Client: The target is the Regulator of ribonuclease activity B domain-containing protein from Xanthomonadales.

Target sequence: MDENGEVLWRLAAHGDDLSIARDIDFSLDFDNEQAALECGVFLFRNEFKVQLQPPLEDEPGSPWSVQVIAYMVPNHAEITHLEGYLKQVAGHFGGDCTGWGCLQQTGGVPAA

Starting nanobody sequence: DVQLVESGGGSVQAGGSLRLSCAASGKTDSIYLMGWFRQAPGKEREGVAAGNTDSGSTYYADSVKGRFTVSLDNAENTVYLQMNSLKPEDTALYYCAADEAFPTGYTYGKKFDYWGQGTQVTVSS

Here is the predicted structure of the unmutated complex.
């Protein structure tokens, strides 16, 4: 079980129904605004849903970020494949894909 | 500031049983899920079983369903793993893990919040 497998196991253990499609948010982090913008424009032109996020005011040293939002059933193969692609793209622009997240889907019984 | 201490590991012949215990101390009010992971030599760590401290719901890896039972004692902040019908492939270092709830229902690709040091289980054929 790799890192993505452990995250999916954690979701399921908290009561998530992994068969439910949801937005998966991938974070691509960059040292500067221009790199993030260029990467975001590239991904937007290649039909991805993207959001540019400036460094968080409350966290000094936080990066410029491109959030890539993919609506999908969160299975291991598809997440890992898209993550791999996004790592390559971010690397081209001098950044990295640092992780992904989503809202829990519990089928009407919230985990929290 | 949650500490987890495992016990109950040991050696047993195939077909045997063991019961692992994990006691939590510290700021245990925040714990929402307690469970067990294991790591065999040369393999990646894998989830085994977990229990929800609020609902009592349980979750198991397919490889242990029907053989392992996780249970919780919320009054003692303790999780147990009853392991029956043990096989040599169950040989591993078993870790207790605990996790807080997701405050907004959102989680970002993270491991469990708290981990024990592990207890060795060895199953001989």

Consultant: All structures and binding effects here are computed predictions, not measurements.

Client: In the first trial, do the binder edits D99E, G105D and Y108F disrupt association with the target?

Consultant: Yes, predicted association is severely disrupted, with no reliable pose. Originally, binder D99 salt-bridges target R10 and hydrogen-bonds to H14, G105 pairs backbones with target Q104, and Y108 hydrogen-bonds to target T98 and G99. Any of the edits could be responsible. The starting sequence remains the working design.

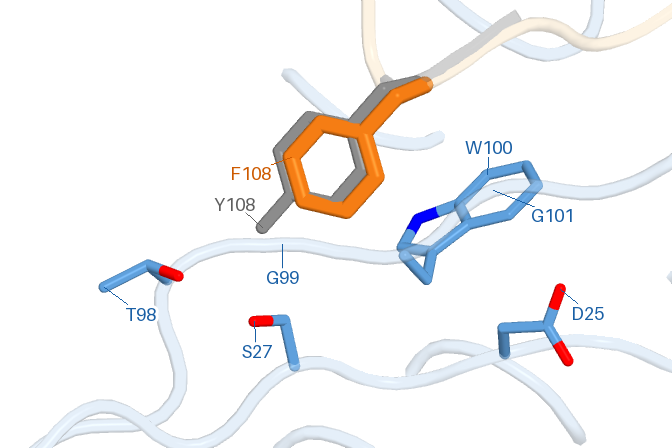
Y108F near target T98, G99 and W100, with the old side chain gray, the new one orange and target residues blue. Each close-up shows one of several predicted models, with close polar atoms joined by dashes; a bond that most other predictions lack is treated as absent in the text.

Client: Does the binder bind better with Y59N and G109S?

Consultant: No, it is predicted to bind worse. Binder Y59 rests on the target's helical W9, A12 and A13, while G109 pairs backbones with target W100. The variant cannot be placed reliably, so the cause is unclear.

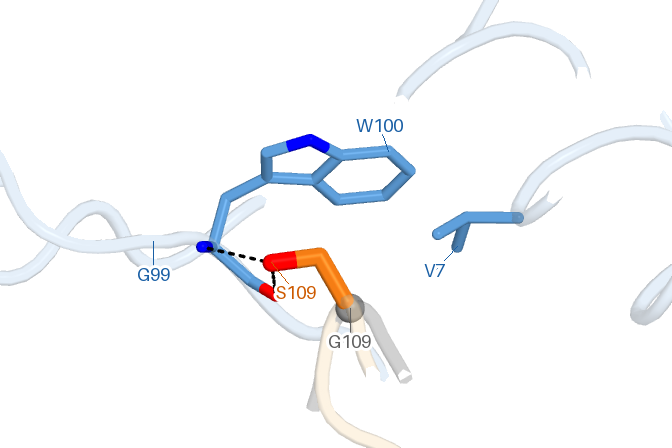
G109S near target V7, G99 and W100.

Client: What happens to binding when the binder carries Y59W?

Consultant: It probably deteriorates sharply. No dependable pose emerges, but the larger ring may fit poorly against target W9, A12 and A13.

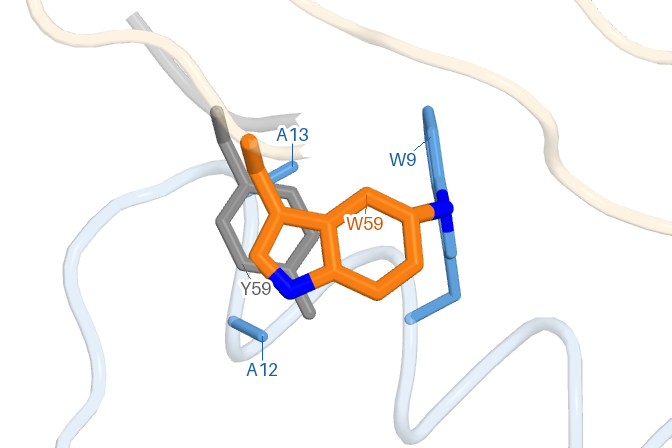
Y59W beside target W9, A12 and A13.

Client: Estimate whether Y59K improves, impairs or maintains binding.

Consultant: It likely impairs binding. Lysine still touches the same target residues, but its charge may suit that nonpolar patch poorly. The binder's framework also loses some packing on target M1 and D2.

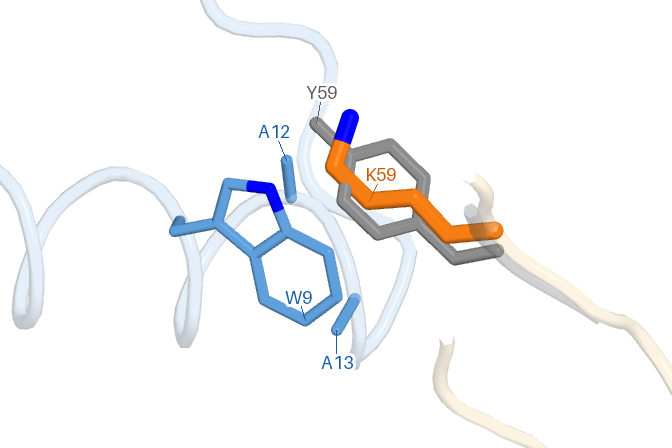
Y59K beside target W9, A12 and A13.

Client: True or false: relative to the working design, Y106R would favor binding.

Consultant: False; predicted binding is about the same, so tyrosine stays. Arginine replaces the hydrogen bond to target D25 with a salt bridge and still lies against C102 and L103, plausibly doing the same job.

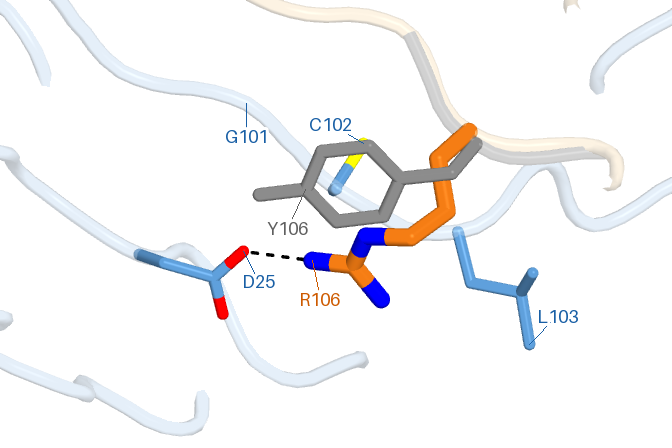
Y106R near target D25, C102 and L103.

Client: What do T107A and K110Q do to binding?

Consultant: They strengthen predicted binding, and both enter the working design. A107 gives up a hydrogen bond to target R10 but keeps its L11 packing and backbone pairing with C102. Binder K110's backbone bonds to target R10, whereas Q110 only grazes it. Removing a positive charge near that arginine may help, though this trial cannot separate the edits.

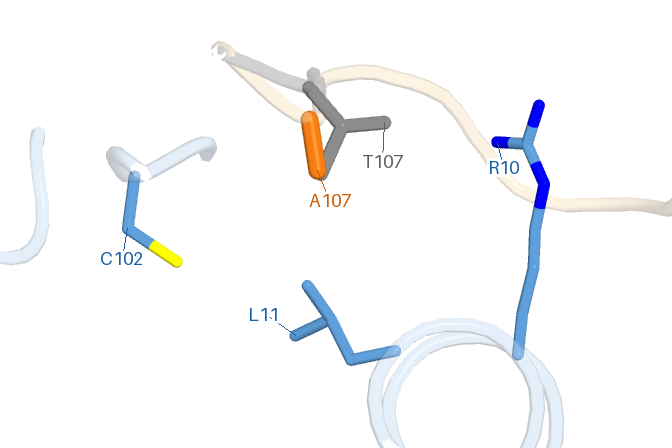
T107A near target R10, L11 and C102.

Client: Do Y59M, Y108E and G109Y disrupt association?

Consultant: Yes, modelled association suffers. M59 keeps tyrosine's contacts, and Y109 engages target E3, V7, G99 and W100. However, E108 loses the ring's packing on target G99 and W100, and binder A107 leaves target L11. The losses may outweigh the gains.

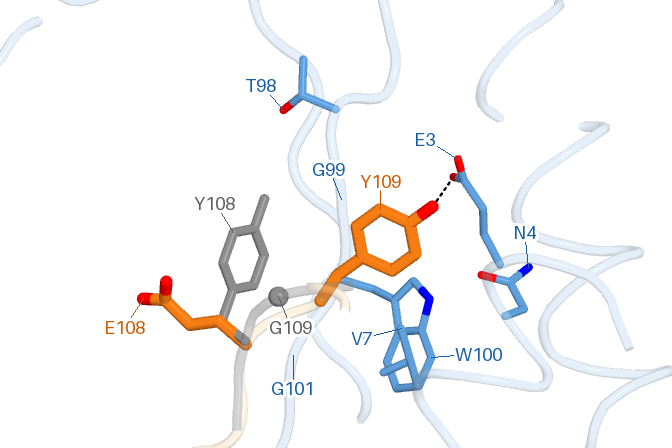
G109Y and Y108E near target E3, V7, G99 and W100.

Client: Does the binder bind better with L33N?

Consultant: No, far worse in the prediction, with no trustworthy pose. L33, in CDR1, sits against target A13 and H14, a spot that seems to prefer a nonpolar side chain to an amide.

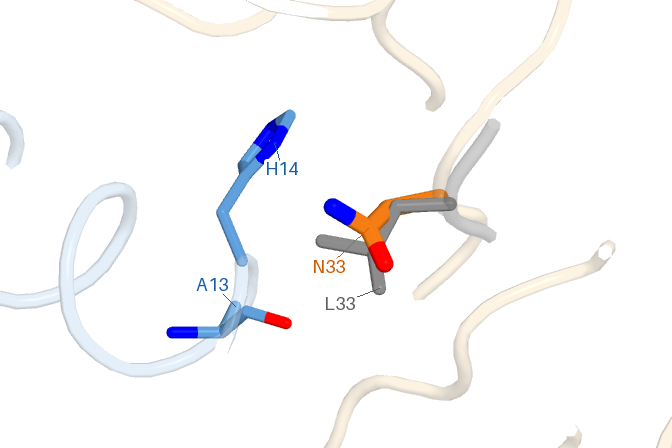
L33N beside target A13 and H14.

Client: What happens to binding with Y106A and Q110K?

Consultant: It probably deteriorates. Alanine loses the hydrogen bond to target D25 and most packing along G101 to L103, while lysine returns a positive charge beside target R10. Either could hurt.

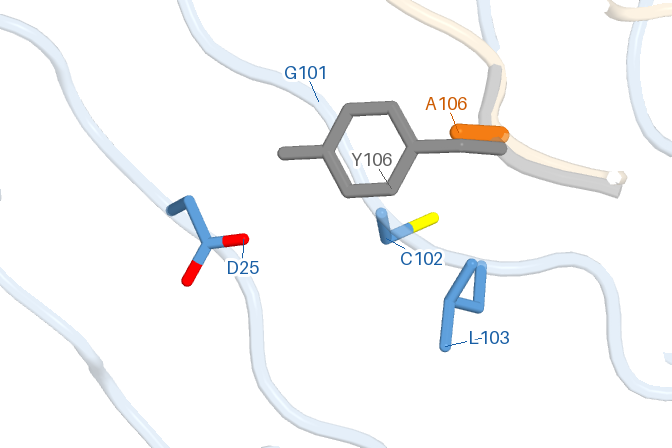
Y106A near target D25, C102 and L103.

Client: Would you expect L33V to improve, impair or maintain binding?

Consultant: It likely improves binding, and the working design takes it. Valine touches target A13 and H14 just as leucine does. The smaller nonpolar group may fit more comfortably, but the contacts don't explain the gain.

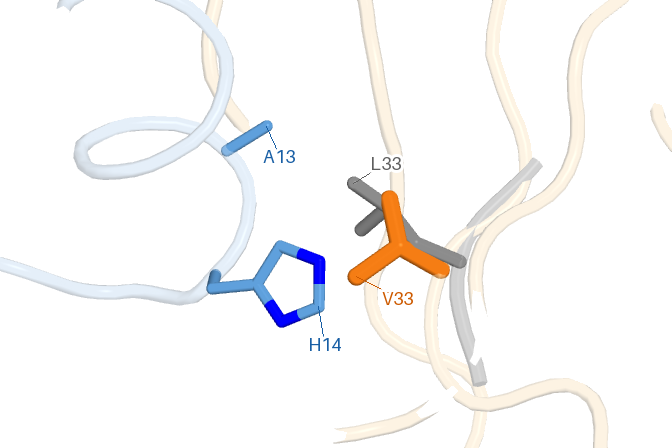
L33V beside target A13 and H14.

Client: True or false: A107T would favor binding.

Consultant: False; computed binding is essentially unaffected, so alanine stays. Threonine restores the hydrogen bond to target R10 without evident benefit, which suggests that K110Q drives the gain of the earlier pair.

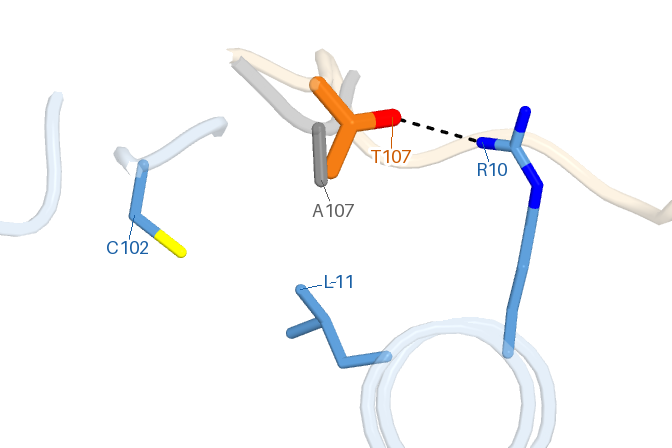
A107T near target R10, L11 and C102.

Client: What does Y106I do to binding?

Consultant: It weakens predicted binding. Isoleucine cannot hydrogen-bond to target D25 and only brushes C102 and L103. Since arginine is tolerated, this position seems to need length and a hydrogen-bond donor.

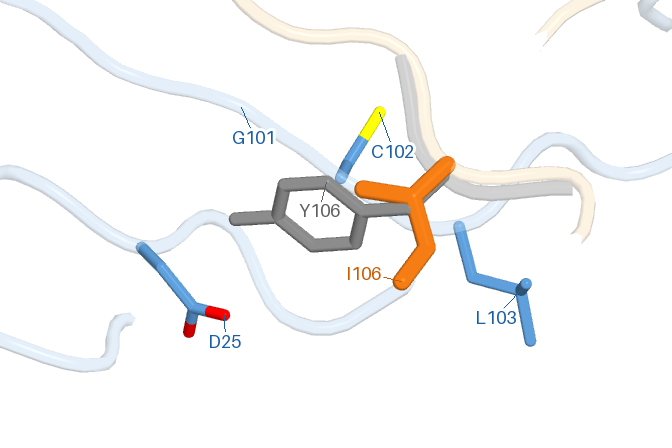
Y106I near target D25, C102 and L103.

Client: Do F102W and A107G disrupt association?

Consultant: Yes, predicted association falls steeply. W102 keeps phenylalanine's contacts with target R10, L11, H14 and Q104, but G107 loses target L11, and binder Y106 loses target L103. The bulkier ring, the missing methyl or a floppier loop could each contribute.

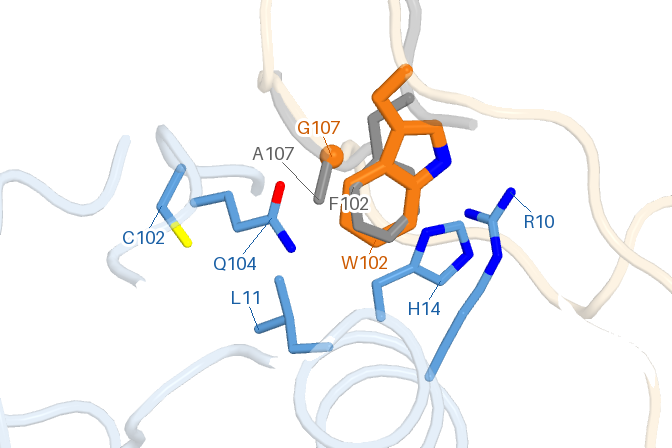
F102W and A107G near target R10, L11, H14, C102 and Q104.

Client: Does the binder bind better with V33F and Y59G?

Consultant: No, it is expected to bind far worse, and its pose is uncertain. Phenylalanine may crowd target A13 and H14, while glycine removes the side chain covering target W9, A12 and A13.

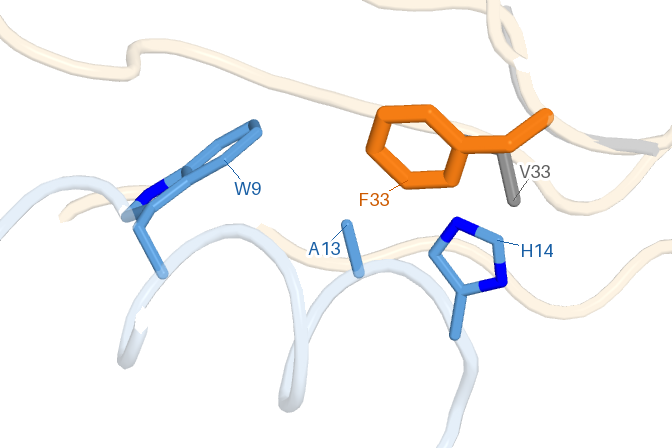
V33F, overlaid on the earlier design's pose, near target W9, A13 and H14.

Client: What happens to binding with F102M?

Consultant: It probably deteriorates greatly. Methionine touches the same target residues, but binder D113 loses its salt bridge to target R10, and Y59 loses target A13. The rigid phenyl ring may help hold this region in shape.

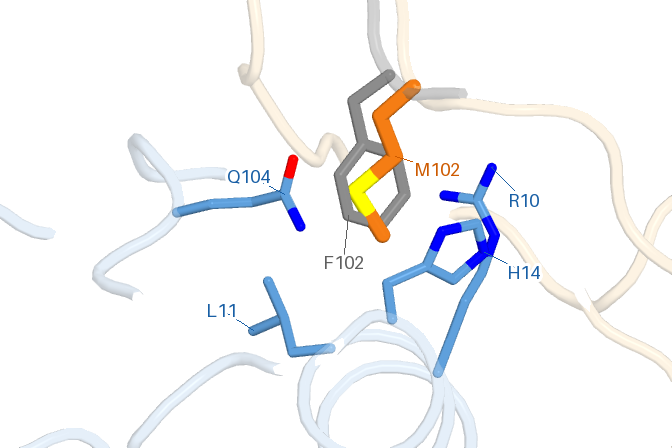
F102M near target R10, L11, H14 and Q104.

Client: Estimate the effect of Y59M with K111G on binding.

Consultant: They likely improve it, and both are kept. M59 covers target W9, A12 and A13 with a flexible, uncharged side chain. G111, like the lysine, hardly touches target E6 and R10, but it removes another positive charge near that arginine. Neither edit can take sole credit.

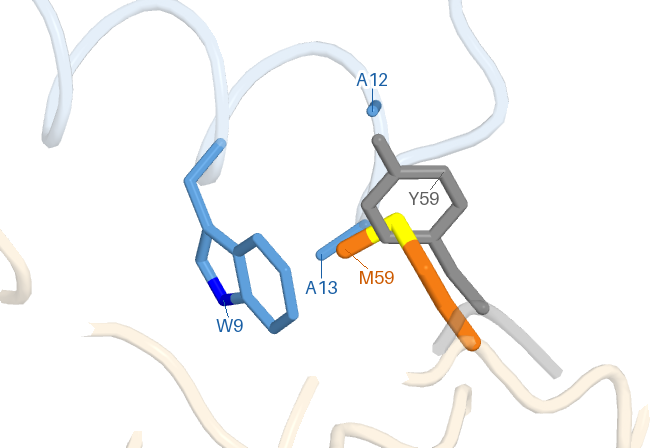
Y59M beside target W9, A12 and A13.

Client: True or false: N52R, A101P and Y108E would favor binding.

Consultant: True, as predicted, and all join the working design. In CDR2, N52 barely reaches the target, whereas R52 lies along target A13 to G15 and hydrogen-bonds to H14's backbone. P101, like alanine, only skims target H14. E108 trades packing on target G99 and W100 for a bond from its backbone to target R10. The individual contributions are unresolved.

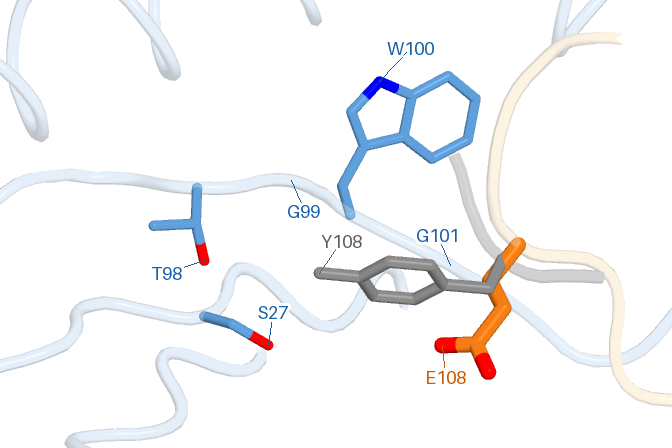
Y108E near target T98, G99 and W100.

Client: What do R52Y and E100N do to binding?

Consultant: They greatly weaken modelled binding. Y52 still touches target A13 and H14, but its hydrogen bond moves to G15's backbone. Binder position 100 scarcely meets the target either way. These small shifts don't explain so large a loss.

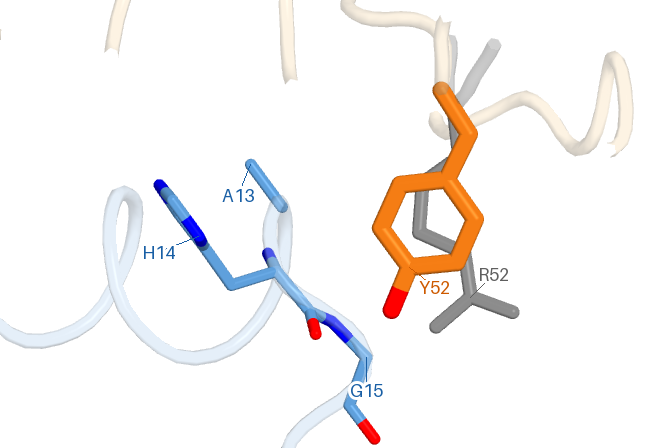
R52Y beside target A13, H14 and G15.

Client: Does G109Y disrupt association?

Consultant: No, association is predicted to improve, and the edit is kept. Glycine offers only a backbone bond to target R10. Tyrosine settles against target E3, V7 and T98 to W100 and pairs backbones with W100, apparently filling space between helix and strand.

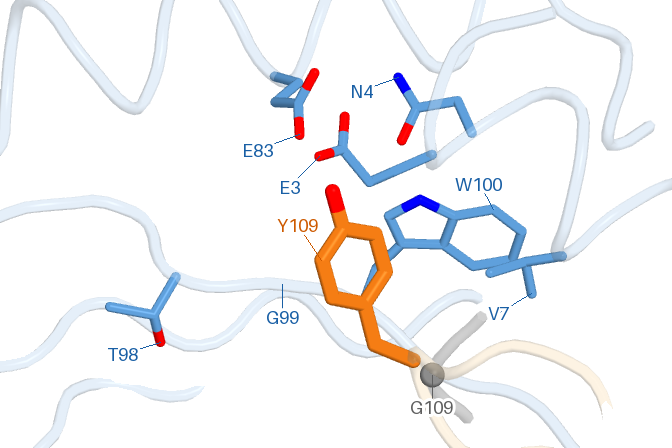
G109Y near target E3, V7, T98, G99 and W100.

Client: Which design comes out best overall?

Consultant: This working design, which is predicted to bind far better than the start and has a confidently modelled interface. It carries L33V, N52R, Y59M, A101P, T107A, Y108E, G109Y, K110Q and K111G.

Final sequence: DVQLVESGGGSVQAGGSLRLSCAASGKTDSIYVMGWFRQAPGKEREGVAAGRTDSGSTMYADSVKGRFTVSLDNAENTVYLQMNSLKPEDTALYYCAADEPFPTGYAEYQGFDYWGQGTQVTVSS

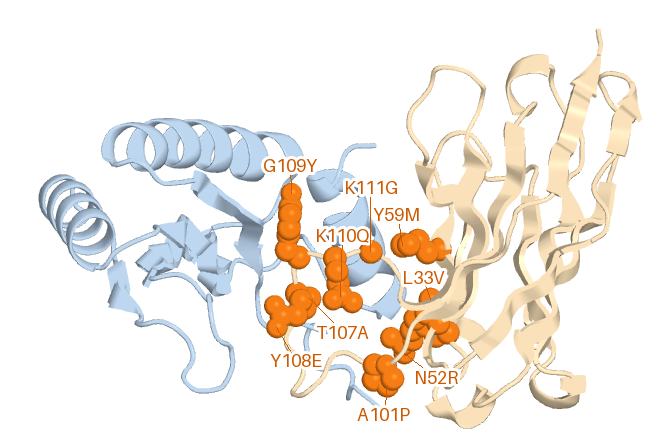
The final complex, with the target pale blue, the binder pale orange and side chains that differ from the start as orange spheres.

Client: What does this target want from a binder?

Consultant: The predictions favor a CDR3 that pairs backbones with target W100, C102 and Q104 while surrounding target R10 with binder D99, F102, F112 and D113. They prefer phenylalanine at 102, a long hydrogen-bond donor at 106, alanine or threonine at 107, tyrosine at 109, and probably uncharged residues at 110 and 111.

Along target W9 to G15, they favor a compact nonpolar residue at binder position 33 and, within the combinations tried, arginine at 52 and methionine at 59. Context matters: Y59M, Y108E and G109Y lose together in an earlier background, yet all belong to the best design.

The predictions argue against asparagine at 33, tryptophan or lysine at 59, methionine at 102, short nonpolar side chains at 106 and, more tentatively, positive charge beside target R10.